# Antibody substitutions against a Microviridae nonstructural protein

The target is a nonstructural protein from unclassified Microviridae.

Target sequence: MKLFSVFDSKASTFCIPFVSQNDSTALRDFAHAASDRNLEIGKYPTDFSLFRIGSFDKTTGVVVPEATPVSLGVAASLINFEG

Starting antibody Fv, numbered sequentially along each chain: VH: QVQLVQSGAEVKKPGASVKVSCKASGYKSTGYAIHWVRQAPGQGLEWMGYILTHIDSTEYNQKFKDRVTMTRDTSTSTVYMELSSLRSEDTAVYYCARALILDGVIDYWGQGTLVTVSS VL: DVVMTQSPLSLPVTLGQPASISCRSSQSLLDSSGYTALHWFQQRPGQSPRRLIYKVSNRASGVPDRFSGSGSGTDFTLKISRVEAEDVGVYYCSQSLDDIPTFGGGTKVEIK

Folding the sequences together gives this model.
Amino acid sequence: MKLFSVFDSKASTFCIPFVSQNDSTALRDFAHAASDRNLEIGKYPTDFSLFRIGSFDKTTGVVVPEATPVSLGVAASLINFEG
Amino acid sequence: QVQLVQSGAEVKKPGASVKVSCKASGYKSTGYAIHWVRQAPGQGLEWMGYILTHIDSTEYNQKFKDRVTMTRDTSTSTVYMELSSLRSEDTAVYYCARALILDGVIDYWGQGTLVTVSS
Amino acid sequence: DVVMTQSPLSLPVTLGQPASISCRSSQSLLDSSGYTALHWFQQRPGQSPRRLIYKVSNRASGVPDRFSGSGSGTDFTLKISRVEAEDVGVYYCSQSLDDIPTFGGGTKVEIK
Repeated sequence: MKLFSVFDSKASTFCIPFVSQNDSTALRDFAHAASDRNLEIGKYPTDFSLFRIGSFDKTTGVVVPEATPVSLGVAASLINFEG
Repeated sequence: QVQLVQSGAEVKKPGASVKVSCKASGYKSTGYAIHWVRQAPGQGLEWMGYILTHIDSTEYNQKFKDRVTMTRDTSTSTVYMELSSLRSEDTAVYYCARALILDGVIDYWGQGTLVTVSS
Repeated sequence: DVVMTQSPLSLPVTLGQPASISCRSSQSLLDSSGYTALHWFQQRPGQSPRRLIYKVSNRASGVPDRFSGSGSGTDFTLKISRVEAEDVGVYYCSQSLDDIPTFGGGTKVEIK
């Protein structure tokens, strides 16, 4: 499992972190949120970016942080994911 | 037209490395992953890993993780798969395949690259 | 790992007759988005695979309507209503949960 957080650039803060299987599955969820105009991410997609912040081992409960958060993209750049 | 054009066949000796290229055209790469899947002669399909094309994010099959490296060159819309420490069991056709990130489904395959490792 | 089991391994058919291929997964393929992540690829002799059916029952562009997919949970079927000479090849089922695909062992369709 990997750990992710959304950075809100206007508030200068990271949101509550979440787990996803990998970067691809986290990006899918983030892209869906960015396309939902009822969500803050969808209303202001230039203000939100997805980061990978670490990993989580389900067997041991150990969290290993990234040395620095790794940017996976700004919500605005992901709105045009075609399917 | 969506196309994935791979580099040509290679003959290698055991212990060498091979680097196969996959050039994408006919679509915007943002929102897609490129998977690598190999097929030994007369055998089925074996997933090796993927690379996201908008960032350098990879996921490798555990079987290959110590020997495989996937990279990208955004200026040429090309991804690469490098497999090191080759052995005769690595003789296969290597395919690149595109998958949409929104659903994870492979939709287009490259023509394949035969890599022969002489024993 | 999600194990995909196909049967039969070899399927000789007479031209114009139906063919049916079974695929079973070791776990449910229902995705959190509500779709079932089961797909079929066709590999004709000497060619690369091509997408035939995705998400159980959706035909890819350019796939004839004699191909149909069905199933739910862990049990899935690909049917060819009337086999043509161009349908010779190996058919693979695949799952794509967590964007980590695994493939069935393949079913070789031949004209007898």

All structures and binding effects here come from computation, not measurement.

## Round 1: heavy L102Y and D103E

Problem: Is any binding penalty predicted from heavy L102Y and D103E in CDR-H3?

Solution: None, and no bonus either. Like leucine, the tyrosine rests against target F81, and it also reaches target A31 and H32. Its backbone hydrogen bond shifts from target R28 to H32, while heavy I101 loses its own to R28, so gains may offset losses. Either acid at heavy 103 only grazes R28. The starting design remains the parent.

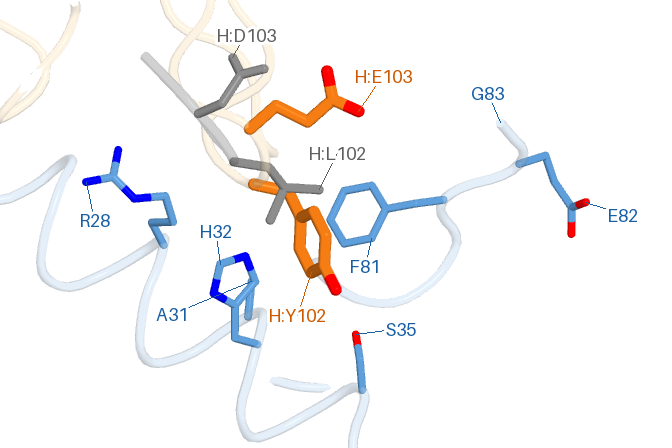
Heavy L102Y and D103E near target R28, H32 and F81, with old side chains gray, new ones orange and target residues blue. Here and below, any dashes link polar atoms that lie close in one sampled model; only those that persist from model to model count as bonds in the text.

## Round 2: light S33R and I100L

Problem: Gain, loss or no change from light S33R and I100L?

Solution: A predicted gain. In CDR-L1, serine hardly reaches target H32, whereas the longer arginine lies against it and forms a hydrogen bond. In CDR-L3, the leucine trades a faint contact with target N22 for packing against Q21. Heavy L102 also engages H32. Either substitution could be responsible, and both enter the new parent.

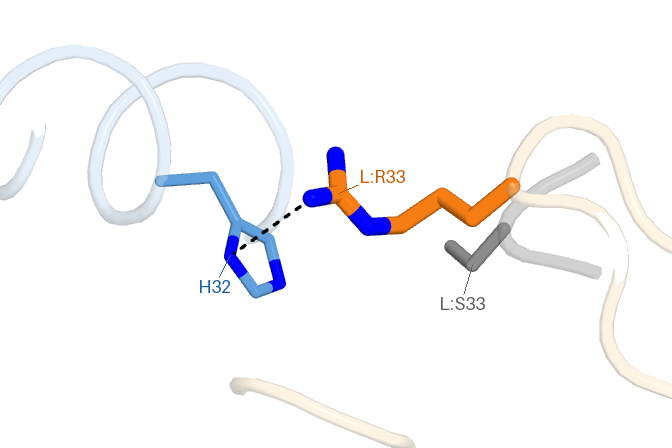
Light S33R beside target H32.

## Round 3: heavy L100I and light D99G

Problem: Does the variant with heavy L100I and light D99G enhance binding?

Solution: No, it reduces predicted binding. Light D99 in CDR-L3 forms a hydrogen bond with target S24 and a salt bridge with R28, and glycine can supply neither. CDR-H3 also loses backbone bonds to target R28 and H32. Heavy 100 is peripheral with either side chain, making the missing acid the likelier cause. The parent stays.

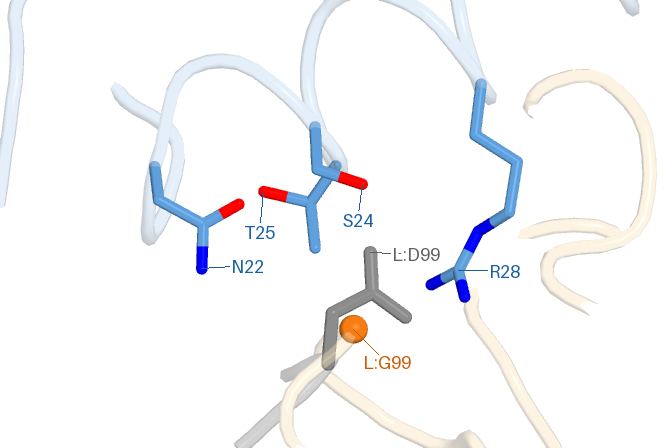
Light D99G with target S24, T25 and R28.

## Round 4: heavy S57G and light D99A

Problem: Do heavy S57G and light D99A leave affinity intact?

Solution: No, predicted affinity drops sharply. The pair removes the CDR-H2 hydroxyl that bonds to target D23 and the carboxylate that holds target S24 and R28. Losing both polar anchors may explain the drop, but the modelled complex is too uncertain to reveal new contacts. Neither substitution is kept.

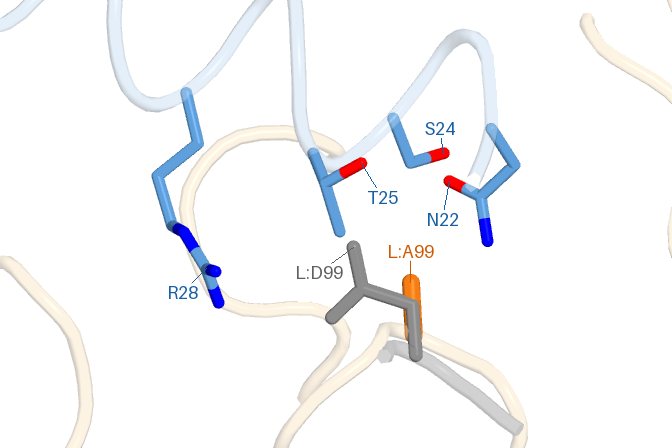
Light D99A with target N22, S24 and R28.

## Round 5: heavy I101W

Problem: If I introduce heavy I101W, does binding go down?

Solution: Yes, it is predicted to drop steeply. Isoleucine in CDR-H3 sits against target L27 and R28. Tryptophan keeps these contacts and adds A31, L78 and F81, yet heavy H54 and L102 lose hydrogen bonds to target L72 and H32, respectively. The bulky ring may displace its neighbors. The parent keeps isoleucine.

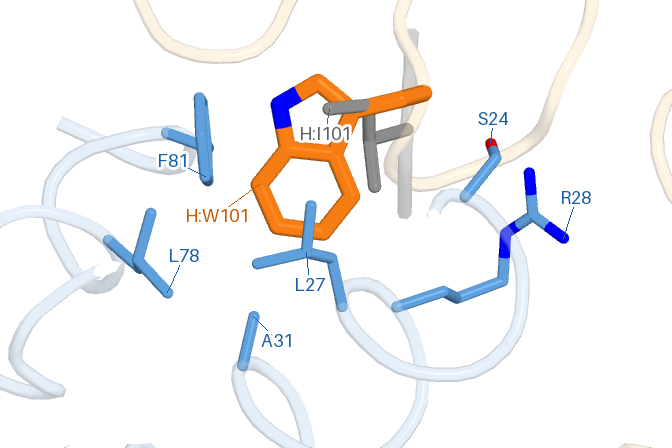
Heavy I101W among target L27, R28, A31, L78 and F81.

## Round 6: heavy G31S and G104T

Problem: Assess whether heavy G31S and G104T damage binding.

Solution: They do; predicted binding suffers. Where the glycines make only glancing contact, serine in CDR-H1 meets target F81 and threonine in CDR-H3 meets target R28. However, heavy I101 stops packing against R28, and heavy L102 loses its backbone bond to it. The loops may need the small size or flexibility of one or both glycines, which are retained.

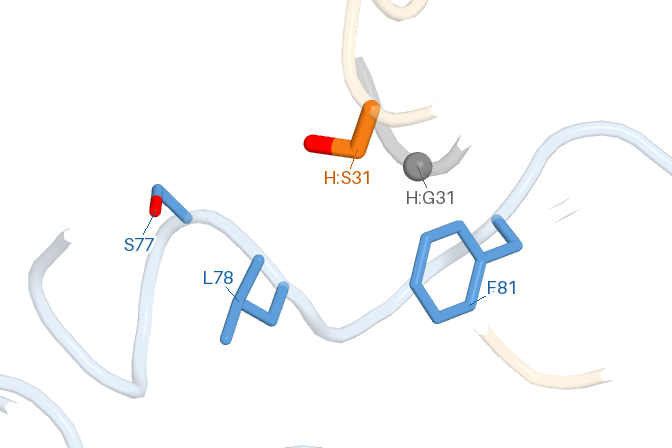
Heavy G31S near target S77, L78 and F81.

## Round 7: heavy Y32F

Problem: Is there any binding penalty from heavy Y32F?

Solution: None is predicted, and no bonus either. This CDR-H1 tyrosine only brushes target E82 and G83, and phenylalanine makes no lasting contact. The hydroxyl appears to contribute little. The parent is unchanged.

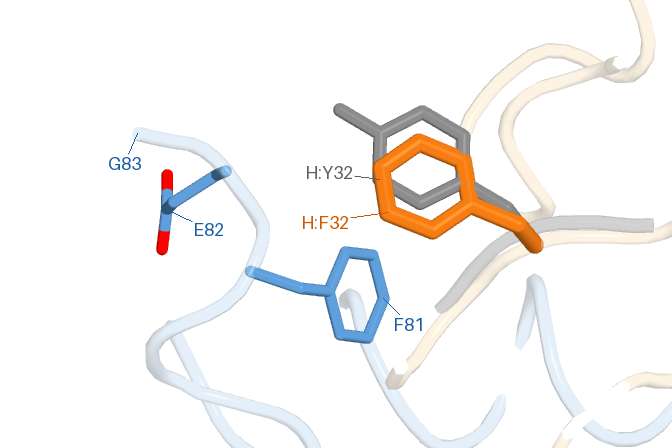
Heavy Y32F near target E82 and G83.

## Round 8: heavy A33I, L52I and L102Y

Problem: Gain, loss or no change from heavy A33I, L52I and L102Y?

Solution: A computed gain. Isoleucine at heavy 33 in CDR-H1 reaches target S24, which alanine does not. Isoleucine at heavy 52 in CDR-H2 extends its contact from S24 to target D23 and L27. Heavy Y102 gives up target F81 and the backbone bond to R28 but adds a hydrogen bond to H32, and heavy Y50 gains one to S24.

A closer fit along the target helix may explain the gain, though no substitution can claim it alone. All three enter the new parent.

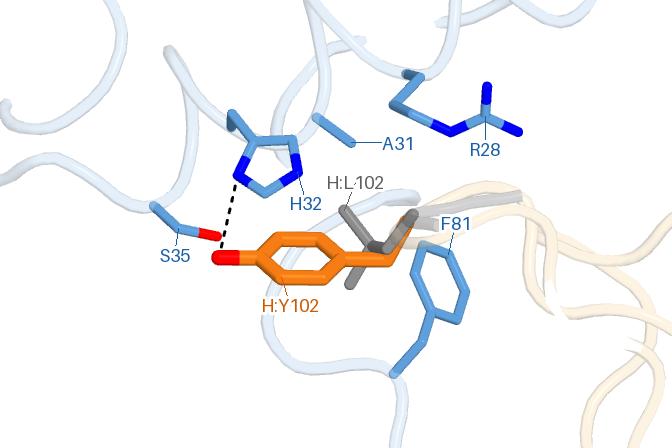
Heavy L102Y with target R28, A31, H32 and F81.

## Round 9: heavy I33R, Y50E and R98S

Problem: Does the variant with heavy I33R, Y50E and R98S enhance binding?

Solution: No, it greatly reduces predicted binding. The arginine adds hydrogen bonds to target S24. Glutamate at heavy 50 in CDR-H2 still bonds to S24 but lacks tyrosine's packing there and its bond to target N22. Heavy 98 has no stable contact before or after.

The salt bridge from heavy E59 to target K2 also disappears, as do CDR-H3 backbone bonds to target R28 and H32. New charges may suit this snug patch poorly. The parent stands.

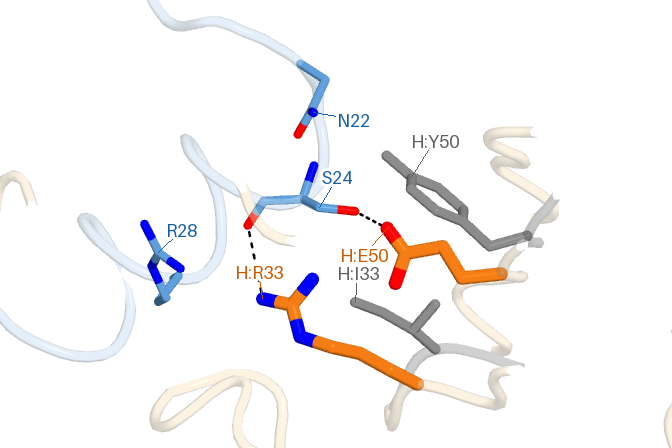
Heavy I33R and Y50E with target N22, S24 and R28.

## Round 10: heavy S57Y

Problem: Does heavy S57Y leave affinity intact?

Solution: No, modelled affinity falls sharply. Tyrosine spreads over target N22, D23 and S24 and bonds to N22, but forfeits serine's hydrogen bond to D23. Heavy Y50 loses its own bond to N22, and heavy I33 and I52 lose packing. The site seems to need a small hydrogen-bond donor, and serine stays.

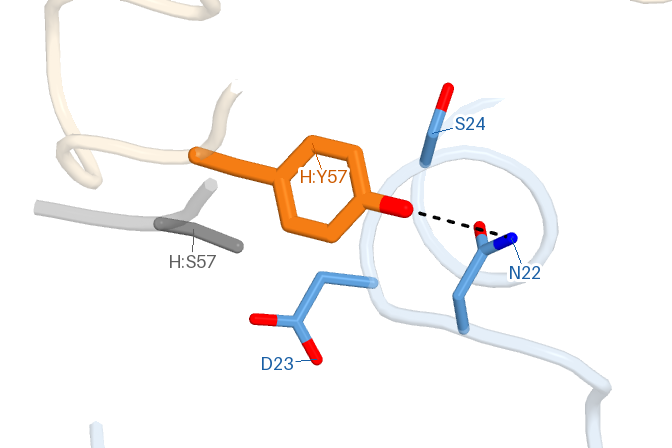
Heavy S57Y with target N22, D23 and S24.

## Round 11: heavy Y50Q, E59N and L100G

Problem: If I introduce heavy Y50Q, E59N and L100G, does binding go down?

Solution: Yes, it drops in the prediction. Glutamine loses tyrosine's hydrogen bonds to target N22 and S24, and neutral asparagine cannot keep the salt bridge to target K2. Heavy 100 remains marginal. Fresh contacts with target F81 apparently fail to offset the CDR-H2 losses, and the parent is retained.

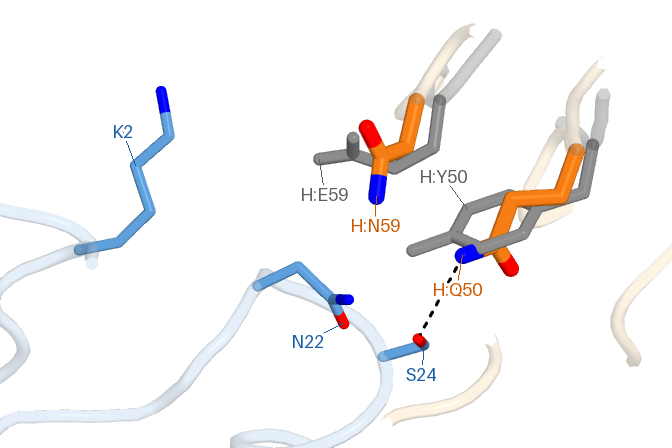
Heavy Y50Q and E59N with target K2, N22 and S24.

## Round 12: heavy Y50R and Y102L

Problem: Assess whether heavy Y50R and Y102L damage binding.

Solution: They do; computed binding suffers. Arginine merely skims target N22, D23 and S24, without tyrosine's hydrogen bonds. Leucine preserves the packing against target A31 and H32 and the backbone bond to H32, but loses the additional H32 bond. Light R33 also loses a salt bridge to target D29. Either substitution may contribute, and both tyrosines stay.

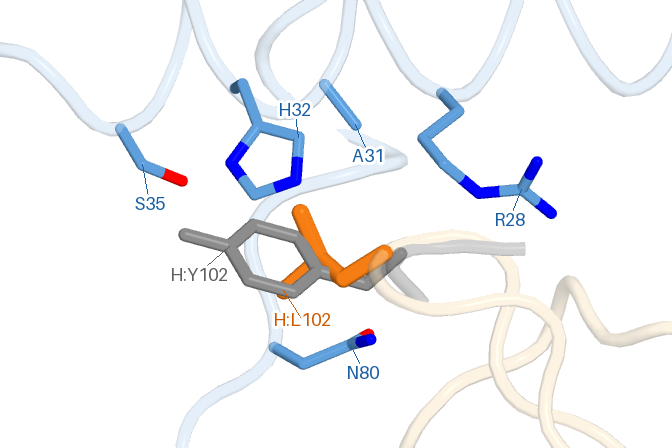
Heavy Y102L with target A31 and H32.

## Round 13: light A37Y

Problem: Is there any binding penalty from light A37Y?

Solution: None; it brings a predicted bonus. Alanine in CDR-L1 has no steady partner, while tyrosine lies against target R28. The backbones of light S96 and L97 now bond to R28, and light Y35 meets target H32. Enclosing the arginine seems to outweigh the loss of heavy I101's bond to it and of some heavy-chain contacts with target S24. This variant becomes the parent.

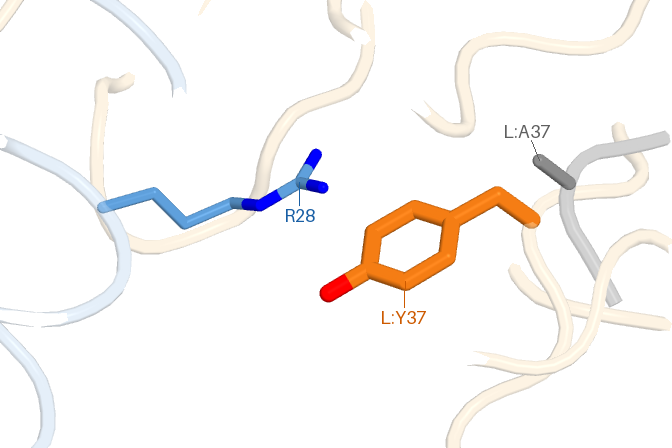
Light A37Y beside target R28.

## Round 14: heavy T30V

Problem: Gain, loss or no change from heavy T30V?

Solution: Essentially no predicted change. Threonine in CDR-H1 grazes target S77, while the similarly sized, nonpolar valine rests against target F81. Light R33 gains packing against target D29. These contacts appear to add little, and the parent stays.

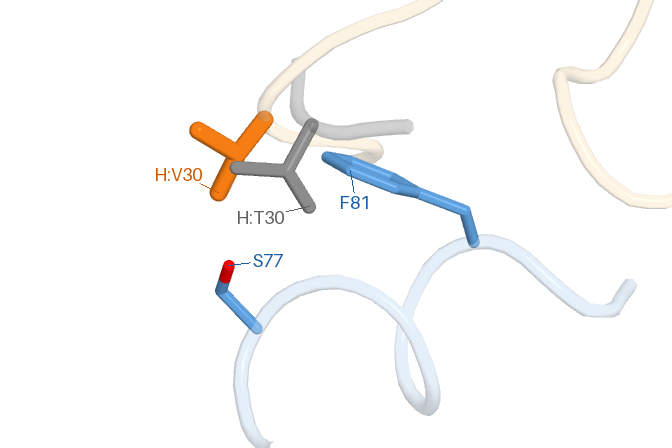
Heavy T30V near target S77 and F81.

## Round 15: heavy T30V and D103E

Problem: Does the variant with heavy T30V and D103E enhance binding?

Solution: No, predicted binding is about the same. Valine now settles against target S77 rather than F81, suggesting that it has no fixed niche. Neither acid at heavy 103 keeps a target contact, so the extra length offers no evident benefit. Neither substitution is carried forward.

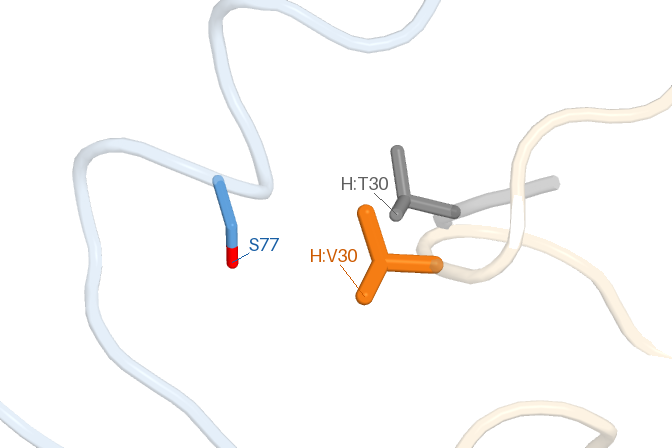
Heavy T30V beside target S77.

## Round 16: heavy I33Y and Y50L

Problem: Do heavy I33Y and Y50L leave affinity intact?

Solution: No, computed affinity drops steeply. Tyrosine at heavy 33 makes fuller contact with target S24 than isoleucine does. Leucine at heavy 50, however, scarcely reaches S24 and cannot hydrogen-bond to target N22. A ring at 33 apparently cannot stand in for the one at 50, and may itself crowd the site. The parent stays.

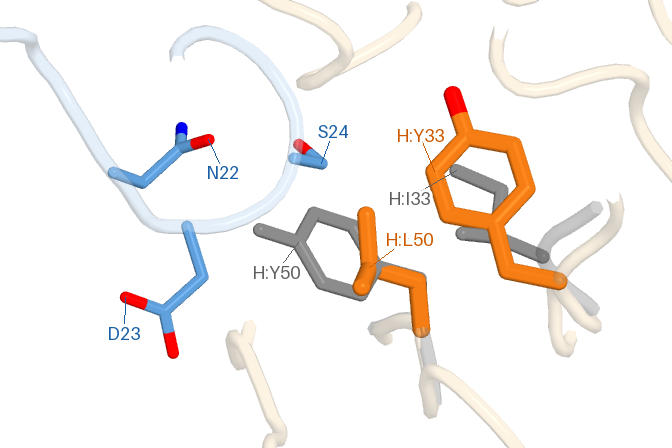
Heavy Y50L and I33Y with target N22, D23 and S24.

## The resulting design

The best design is the round 13 variant, carrying heavy A33I, L52I and L102Y with light S33R, A37Y and I100L. It is predicted to bind far better than the starting design, with a confidently modelled interface.

Final sequences: VH: QVQLVQSGAEVKKPGASVKVSCKASGYKSTGYIIHWVRQAPGQGLEWMGYIITHIDSTEYNQKFKDRVTMTRDTSTSTVYMELSSLRSEDTAVYYCARALIYDGVIDYWGQGTLVTVSS VL: DVVMTQSPLSLPVTLGQPASISCRSSQSLLDSRGYTYLHWFQQRPGQSPRRLIYKVSNRASGVPDRFSGSGSGTDFTLKISRVEAEDVGVYYCSQSLDDLPTFGGGTKVEIK

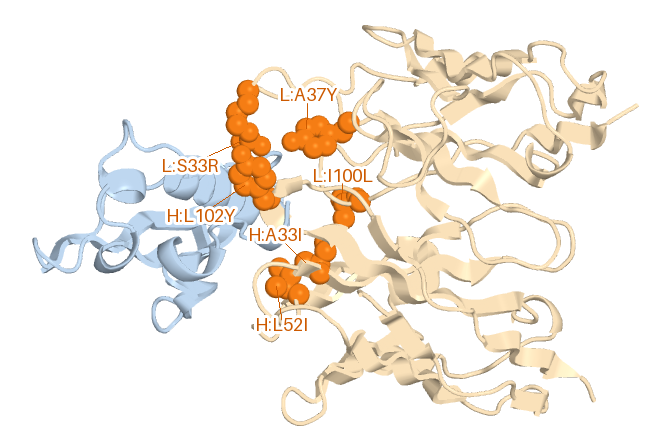
The final complex, with the target pale blue, the binder pale orange and side chains that differ from the start as orange spheres.

## What this target wants from a binder

The predictions favor a binder that grips target Q21 through H32, a loop and the helix following it. Around target N22, D23 and S24, they favor tyrosine at heavy 50, a compact hydrophobic residue at heavy 52 and a small hydroxyl at heavy 57. Heavy E59 supplies an acid for target K2, and heavy H54 and I55 hold target L72.

Target R28 is best served by an acid at light 99, an aromatic ring at light 37, backbone bonds from CDR-L3 and a modest hydrophobic side chain at heavy 101. Arginine at light 33 and tyrosine at heavy 102 suit target D29 and H32, though both arrive alongside other substitutions.

The predictions argue most directly against bulky rings at heavy 57 and 101. Every variant that replaces heavy Y50 or light D99 also fares worse, as does replacing heavy G31 and G104 together, although these results all involve combined substitutions. Conservative changes at heavy 30, 32 and 103 make little difference. Added packing tends to be favored when it fills unused space and preserves the polar anchors to target N22, D23 and R28.